Q: The target is a Panacea domain-containing protein from Pasteurellaceae.

Target sequence: MAYSSLSVANAFINLAREEGKSLSNMQLQKLVFFAHGYVLAYLGKELTFDTPKAWTFGPVYPALYNSLRHFGSNGTDQCLPISDMEEVSQQSDEFQIIWNVWQAYKFHSAAQLSRISHNIGSPWSQVWEIDQFGEIPNHITREYYSGLIAK

Starting minibinder: MSELTPEQEAEARRIFAEAGGDVDSPEFKVFHAIYEIKQAELNIELTERERNAEKLFAENGKAPR

Computed backbone of the complex, before any changes:
């Protein structure tokens, strides 16, 4: 089952809050996208059902961006309202990947995470080169992260 | 062969263990792979514009590069 980007962001917000940390809009965009890439590669399925786009500072989920705009550049430790959208179950394989991504990336600034998303050959860079602000297709993301894992 | 330095290996084990994980478990292998990939993805220095990116992003996520 795929989740909204907001539901996945809430999983990260909860993990960060357990460690006394807040997460900014930009941090959340990158963490959700990275988790989506690893889920595509490890589990062969979509994490987010909404499609990320190649914006100036890396991959962005527009619905998540708009939901977080009122914080400006400040972080939040409060979950976003998701109405009747499905929460990510802590017993799911998807959550295990989210947890691993959080543990691996949790010490890095939004700027560092953005830089990673711009790396040569990354899904963002492939789309940006041919269709700035375009959608980042899952097959490009899956191929990239599968290649990283296979090394 | 791990691309991690001895310090990075120790840090990966510390992070996983402090979060409640078992470093001898199969679960550690997936975490270790993700941590190693992240270490290879990092650059060592950010420009001034990159350090300011979060404020620019908050104002306009599509701002010119």
């Amino acid at each position: 089952m795929a989740y909204s980007s907001l539901s996945v962001a809430n999983a990260f917000i909860n993990l960060a809050r357990e460690e006394g940390k807040s997460l900014s809009n930009m941090q959340l965009q990158k963490l959700v996208f990275f988790a989506h890439g690893y889920v595509l590669a490890y589990l062969g399925k979509e994490l987010t059902f909404d499609t990320p786009k190649a914006w100036t500072f890396g991959p962005v989920y527009p619905a998540l961006y708009n939901s977080l705009r009122h914080f400006g550049s400040n972080g939040t430790d409060q979950c976003l309202p998701i109405s009747d959208m499905e929460e990510v179950s802590q017993q799911s394989d998807e959550f295990q990947i989210i947890w691993n991504v959080w543990q691996a990336y949790k010490f890095h600034s939004a700027a560092q995470l953005s830089r990673i998303s711009h790396n040569i050959g990354s899904p963002w860079s492939q789309v940006w080169e041919i269709d700035q602000f375009g959608e980042i297709p899952n097959h490009i993301t899956r191929e990239y992260y599968s290649g990283l894992i296979a090394k | 062969m791990s691309e991690l330095t001895p310090e990075q290996e120790a840090e990966a084990r510390r992070i996983f263990a402090e979060a409640g994980g078992d470093v001898d478990s199969p679960e550690f292998k997936v975490f270790h792979a993700i941590y190693e990939i992240k270490q290879a993805e990092l650059n060592i220095e950010l420009t001034e514009r990159e350090r300011n990116a979060e404020k620019l992003f908050a104002e306009n996520g599509k701002a010119p590069r």

All structures and effects discussed here come from computational prediction, not measurement.

Does the binder mutation F57H gain or lose affinity?

A: Neither, as predicted, so the starting sequence remains the working design. Binder F57, in helix 3, packs against target N25, M26, Q29, F57, V60 and Y65. Histidine holds no lasting contact, and the binder shifts position. The contacts don't explain why this costs so little.

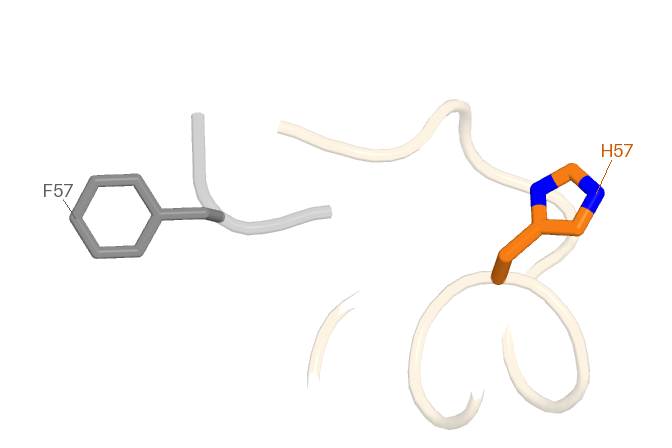
F57H, with the old binder overlaid on the new pose: old side chain gray, new orange, and no target residue (otherwise blue) near enough to draw. Each close-up shows one of several predicted models, with close polar atoms joined by dashes; some don't hold up in repeat predictions, and the text doesn't count them.

Q: Would the I37L mutant be preferred over the working design?

A: No, the working design is predicted to bind far better. Binder I37, in helix 2, rests against target Y38, L148 and I149. Leucine is equally hydrophobic but branches differently and loses I149, suggesting that shape matters here.

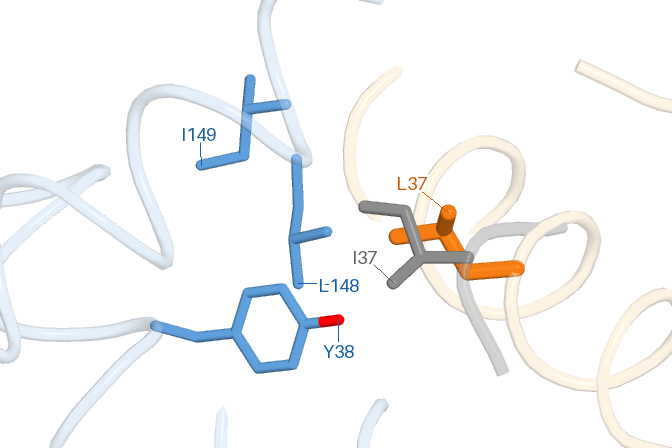
I37L with target Y38, L148 and I149.

Q: Before I order F16L, does it hurt binding?

A: Yes, predicted binding suffers badly. Binder F16, in helix 1, lies against target W99, whereas leucine only grazes Q96. Binder I15 and F31 also lose target Q103. The aromatic ring probably helps seat this end of the binder.

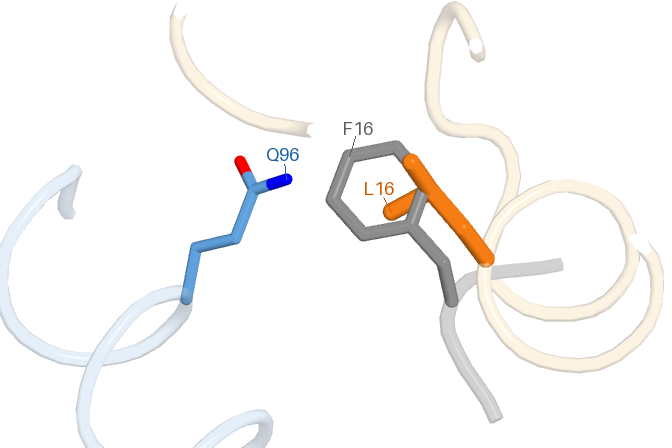
F16L with target Q96, the old binder overlaid on the new pose.

Q: Is the I37R mutant a tighter or looser binder?

A: Far looser, in the model. Arginine keeps target L148 but gives up Y38 and I149. A long, charged side chain seems a poor match for this hydrophobic patch.

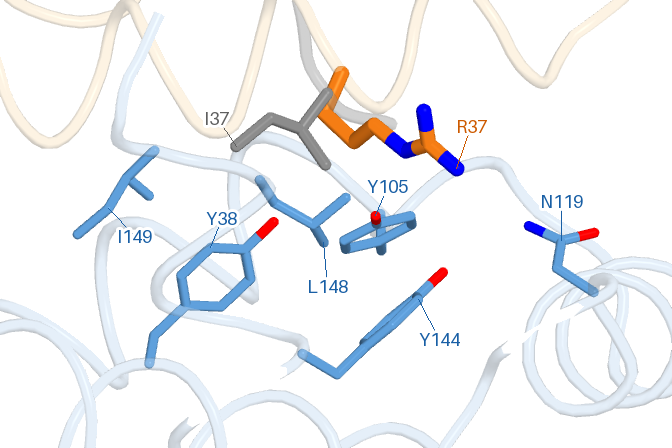
I37R with target residues including Y38, L148 and I149.

Q: Does N43S strengthen, weaken or preserve binding?

A: It preserves it, by this estimate, and is not adopted. Binder N43, in the loop after helix 2, has no stable target contact, and serine merely brushes target R115. Little appears to depend on this side chain.

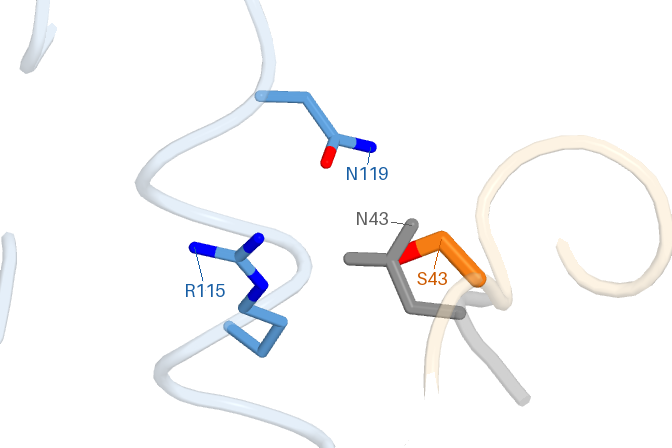
N43S with target R115 and N119.

Q: Does I15R gain or lose affinity?

A: It loses a great deal of predicted affinity. Binder I15, in helix 1, packs against target Q103 and F107. Arginine retains F107 and hydrogen-bonds to the Q103 backbone, but brings its positive charge near target K106. That repulsion may outweigh the new bond.

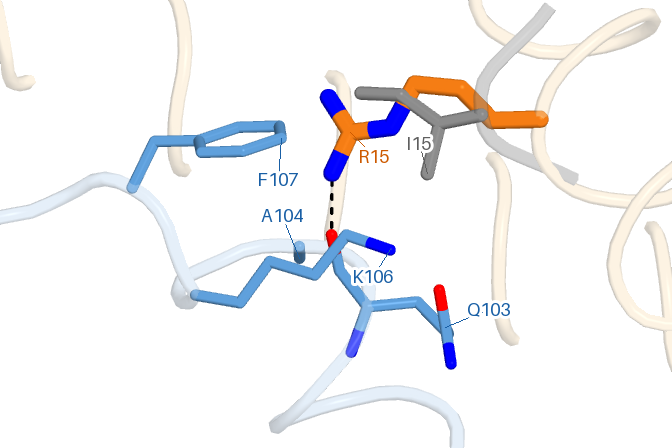
I15R with target Q103, A104, K106 and F107.

Q: Would L42K engage the target better?

A: No, the prediction favors the working design. Binder L42, just past helix 2, nestles against target H108, Q112 and I116. Lysine settles against none of them, and contacts rearrange elsewhere. The site seems to suit a compact hydrophobic group.

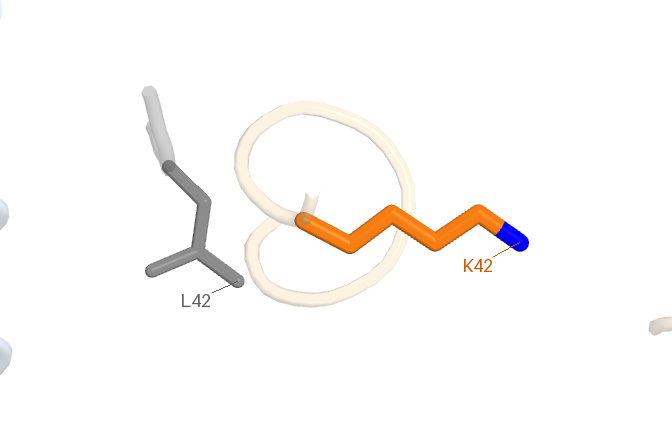
L42K, the old binder overlaid on the new pose, with no target residue near enough to draw.

Q: Does I37H hurt binding?

A: Yes, severely, according to the prediction. The polar ring keeps only target L148. Like leucine and arginine, it misses I149, and binder Y35 comes away from target A104. Isoleucine's particular shape plausibly helps position helix 2.

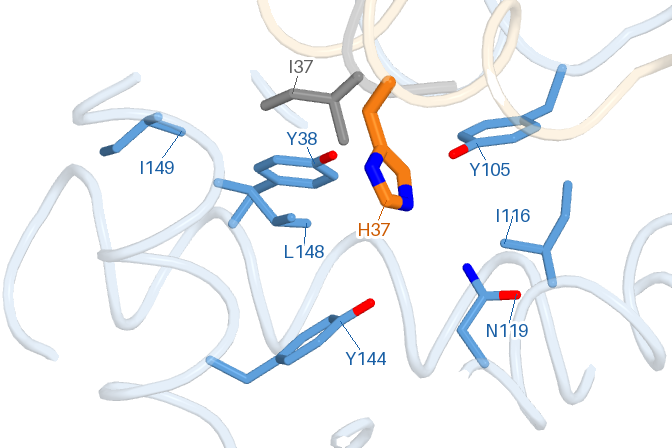
I37H with target residues including Y38, L148 and I149.

Q: Is the E41F mutant tighter or looser?

A: Much looser, as modelled. Binder E41, in helix 2, hydrogen-bonds to target Y105, packs against I116 and bonds to N119 through backbone. Phenylalanine lies against R115, I116 and N119 without those bonds, and binder I37 loses target Y38. Losing the Y105 bond may be part of the cost.

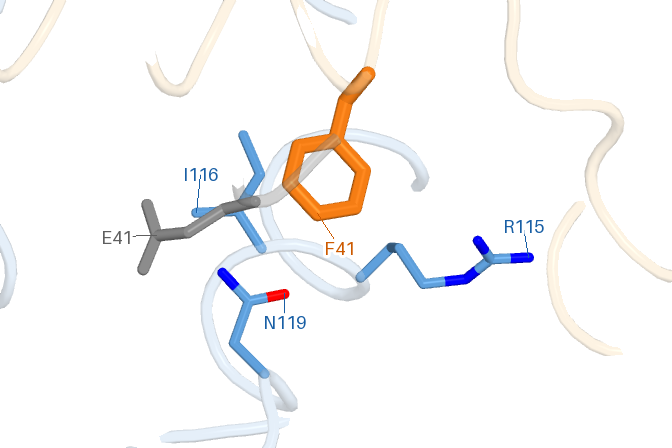
E41F with target R115, I116 and N119, the old binder overlaid on the new pose.

Q: What is your estimate for A19E?

A: It weakens predicted binding. Binder A19, in helix 1, fits against target W99 and Q103, and glutamate keeps only W99. A larger, charged group is probably awkward so close to the tryptophan.

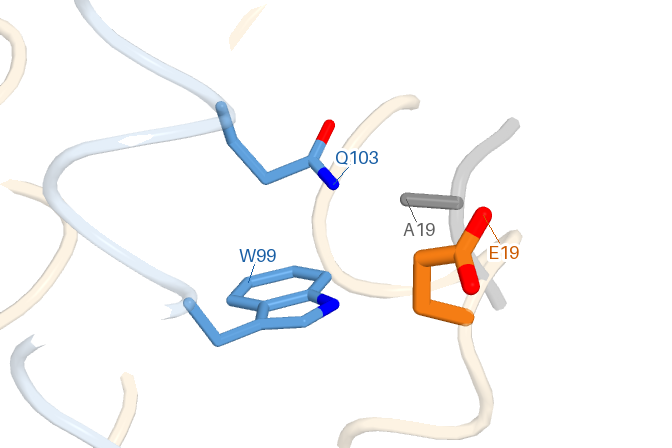
A19E with target W99 and Q103.

Q: Does G61P gain or lose affinity?

A: It gains predicted affinity, and this mutant becomes the working design. Binder G61, in the loop after helix 3, makes a backbone hydrogen bond to target Y65. Proline trades that for packing against target W55 and Y65. Its ring likely suits these aromatic neighbors and may also stiffen the loop.

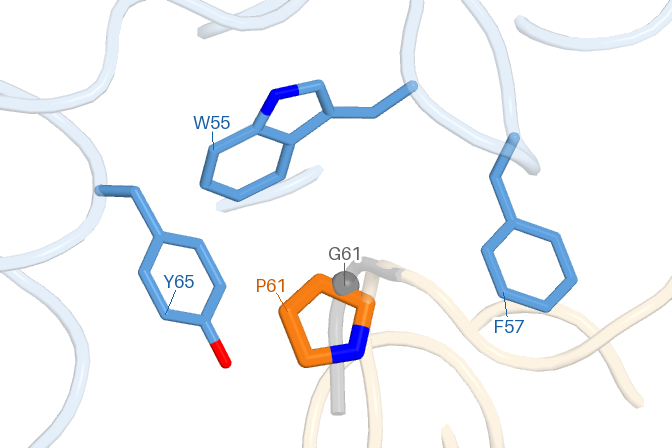
G61P with target W55, F57 and Y65.

Q: Would R49W be preferred over this working design?

A: No, the mutant is expected to bind less well. Binder R49, in helix 3, scarcely reaches target F57, while tryptophan packs against target T56 and F57. The added contact does not explain the decline.

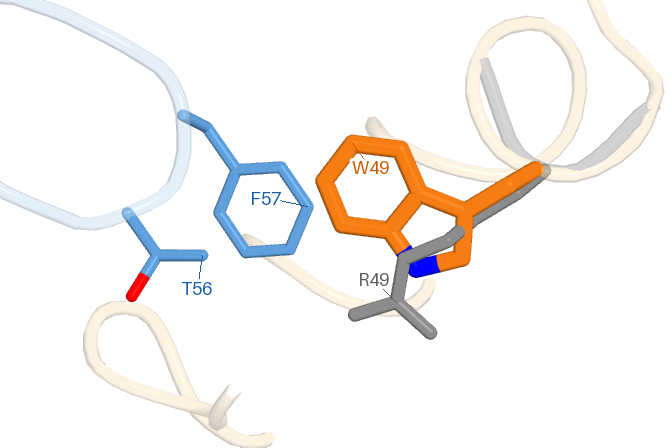
R49W with target T56 and F57.

Q: Does F31S hurt binding?

A: Yes, predicted binding falls sharply. Binder F31, in helix 2, covers target N100, Q103 and A104. With serine, the binder cannot be placed reliably, so its new contacts are uncertain. The large ring is probably an anchor that a small polar group cannot replace.

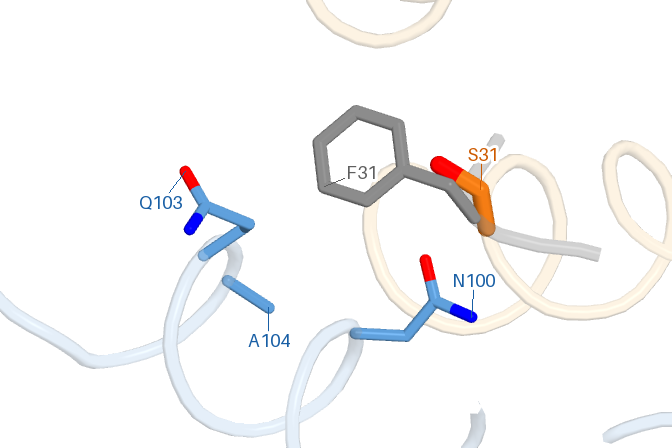
F31S with target N100, Q103 and A104.

Q: Is the E54Y mutant tighter or looser?

A: Looser, by prediction. Binder E54, in helix 3, hydrogen-bonds to target S24 and packs against M26 and A110. Tyrosine finds no steady partner, and binder L46 loses target A111. The bulky ring apparently cannot reproduce glutamate's fit.

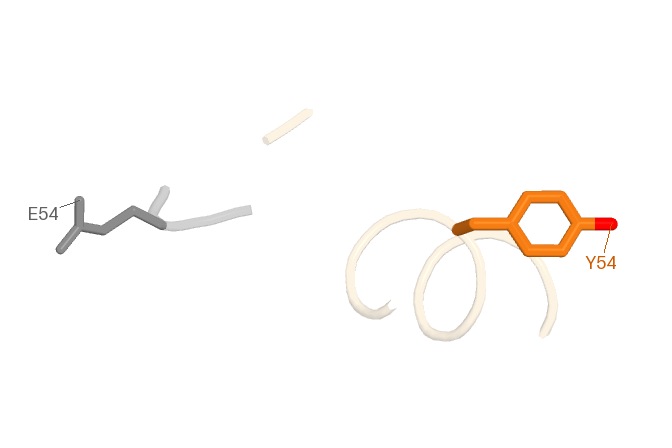
E54Y, the old binder overlaid on the new pose, with no target residue near enough to draw.

Q: Does L42F strengthen, weaken or preserve binding?

A: It weakens it greatly, by this estimate. Phenylalanine keeps target H108 but, like lysine, loses Q112 and I116. Being hydrophobic is evidently not enough, and leucine's size and shape probably matter too.

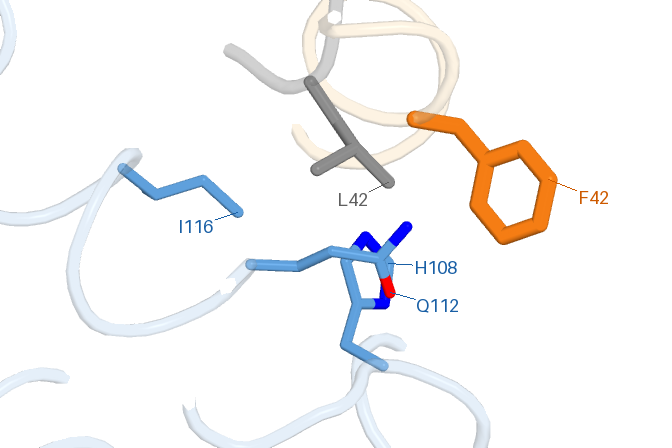
L42F with target H108, Q112 and I116.

Q: Does K38A gain or lose affinity?

A: It gains, in the prediction, and joins G61P in the working design. Binder K38, in helix 2, hydrogen-bonds to target H108 and the A104 backbone, and packs against Y105 and H108. Alanine packs against A104 and Y105, with a backbone bond to H108. Binder I15 and F31 now reach target W99, though some other contacts go. The smaller side chain may let the helices settle more favorably.

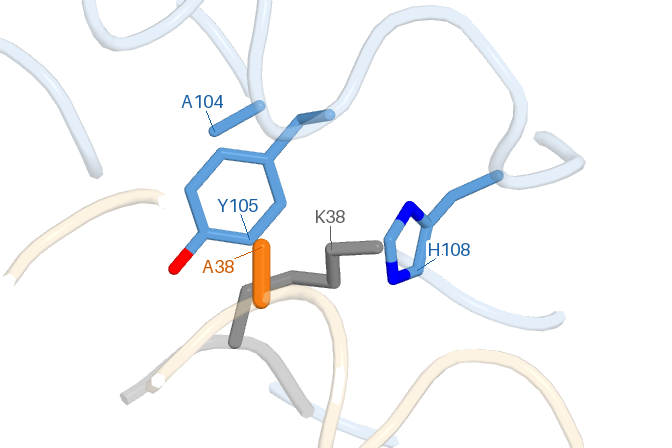
K38A with target A104, Y105 and H108.

Q: Would F57L engage the target better?

A: No, the working design is predicted to bind better. Leucine keeps target M26 and Y65 but loses N25, Q29, F57 and V60, and binder R65 leaves target W128. Reduced packing alone is an incomplete explanation, since histidine lost more without penalty in the starting design.

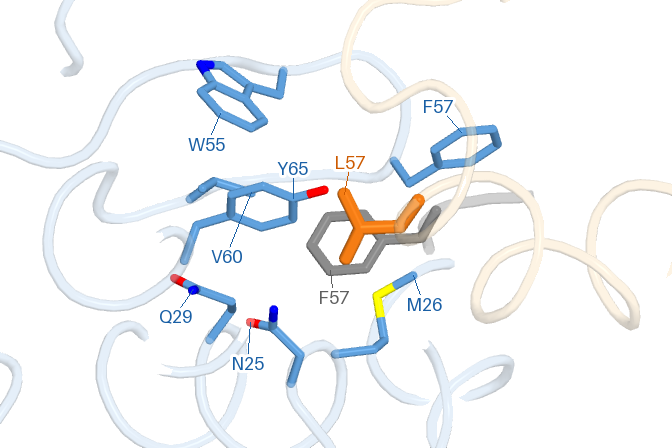
F57L with target residues including N25, M26, Q29, F57, V60 and Y65.

Q: Does E41F hurt binding in the present working design?

A: No, here it is predicted to be essentially neutral, and glutamate stays. Binder E41 now packs against target I116 and hydrogen-bonds to N119, while phenylalanine packs against both. Glutamate's bond to target Y105 is already absent, which may be why the same mutation costs less than before.

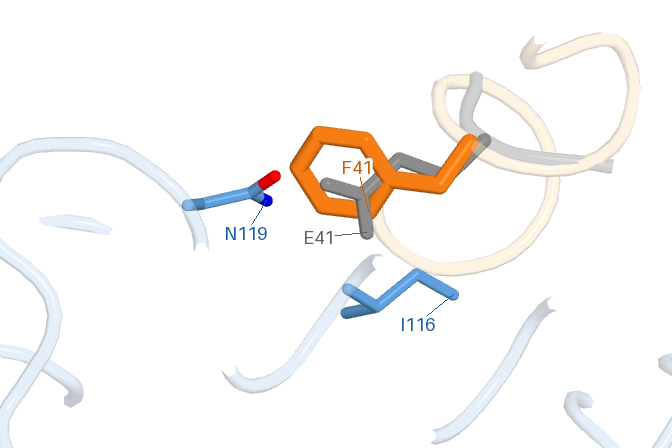
E41F with target I116 and N119.

Q: Which design comes out best?

A: The one carrying G61P and K38A, predicted to bind far better than the start, with a confidently modelled interface.

Final sequence: MSELTPEQEAEARRIFAEAGGDVDSPEFKVFHAIYEIAQAELNIELTERERNAEKLFAENPKAPR

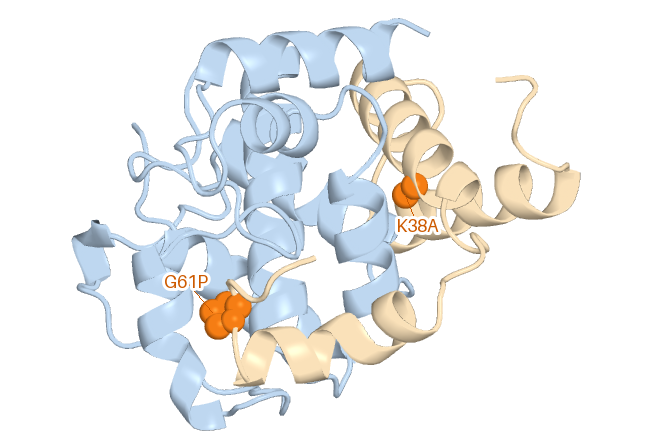
The final complex, with the target pale blue, the binder pale orange and the mutated side chains as orange spheres.

Q: What does this target want from a binder?

A: The predictions favor closely fitted hydrophobic side chains. Binder F16 and F31 supply aromatic rings around target W99 to Q103, supported by I15 and a small A19. Isoleucine suits binder position 37, against target Y38, L148 and I149, and leucine suits position 42, beside target H108. Alanine is favored at binder position 38, and proline at 61, against target W55 and Y65.

In helix 3, they favor keeping binder E54 for its bond to target S24, and F57 over leucine, though histidine was tolerated at the start. Binder position 43 accepts serine, while tolerance at 41 depends on the surrounding design.

They disfavor charge at binder positions 15, 19, 37 and 42, smaller side chains at 16 and 31, and bulky aromatics at 42, 49 and 54. Even a conservative swap at 37 is predicted to be costly.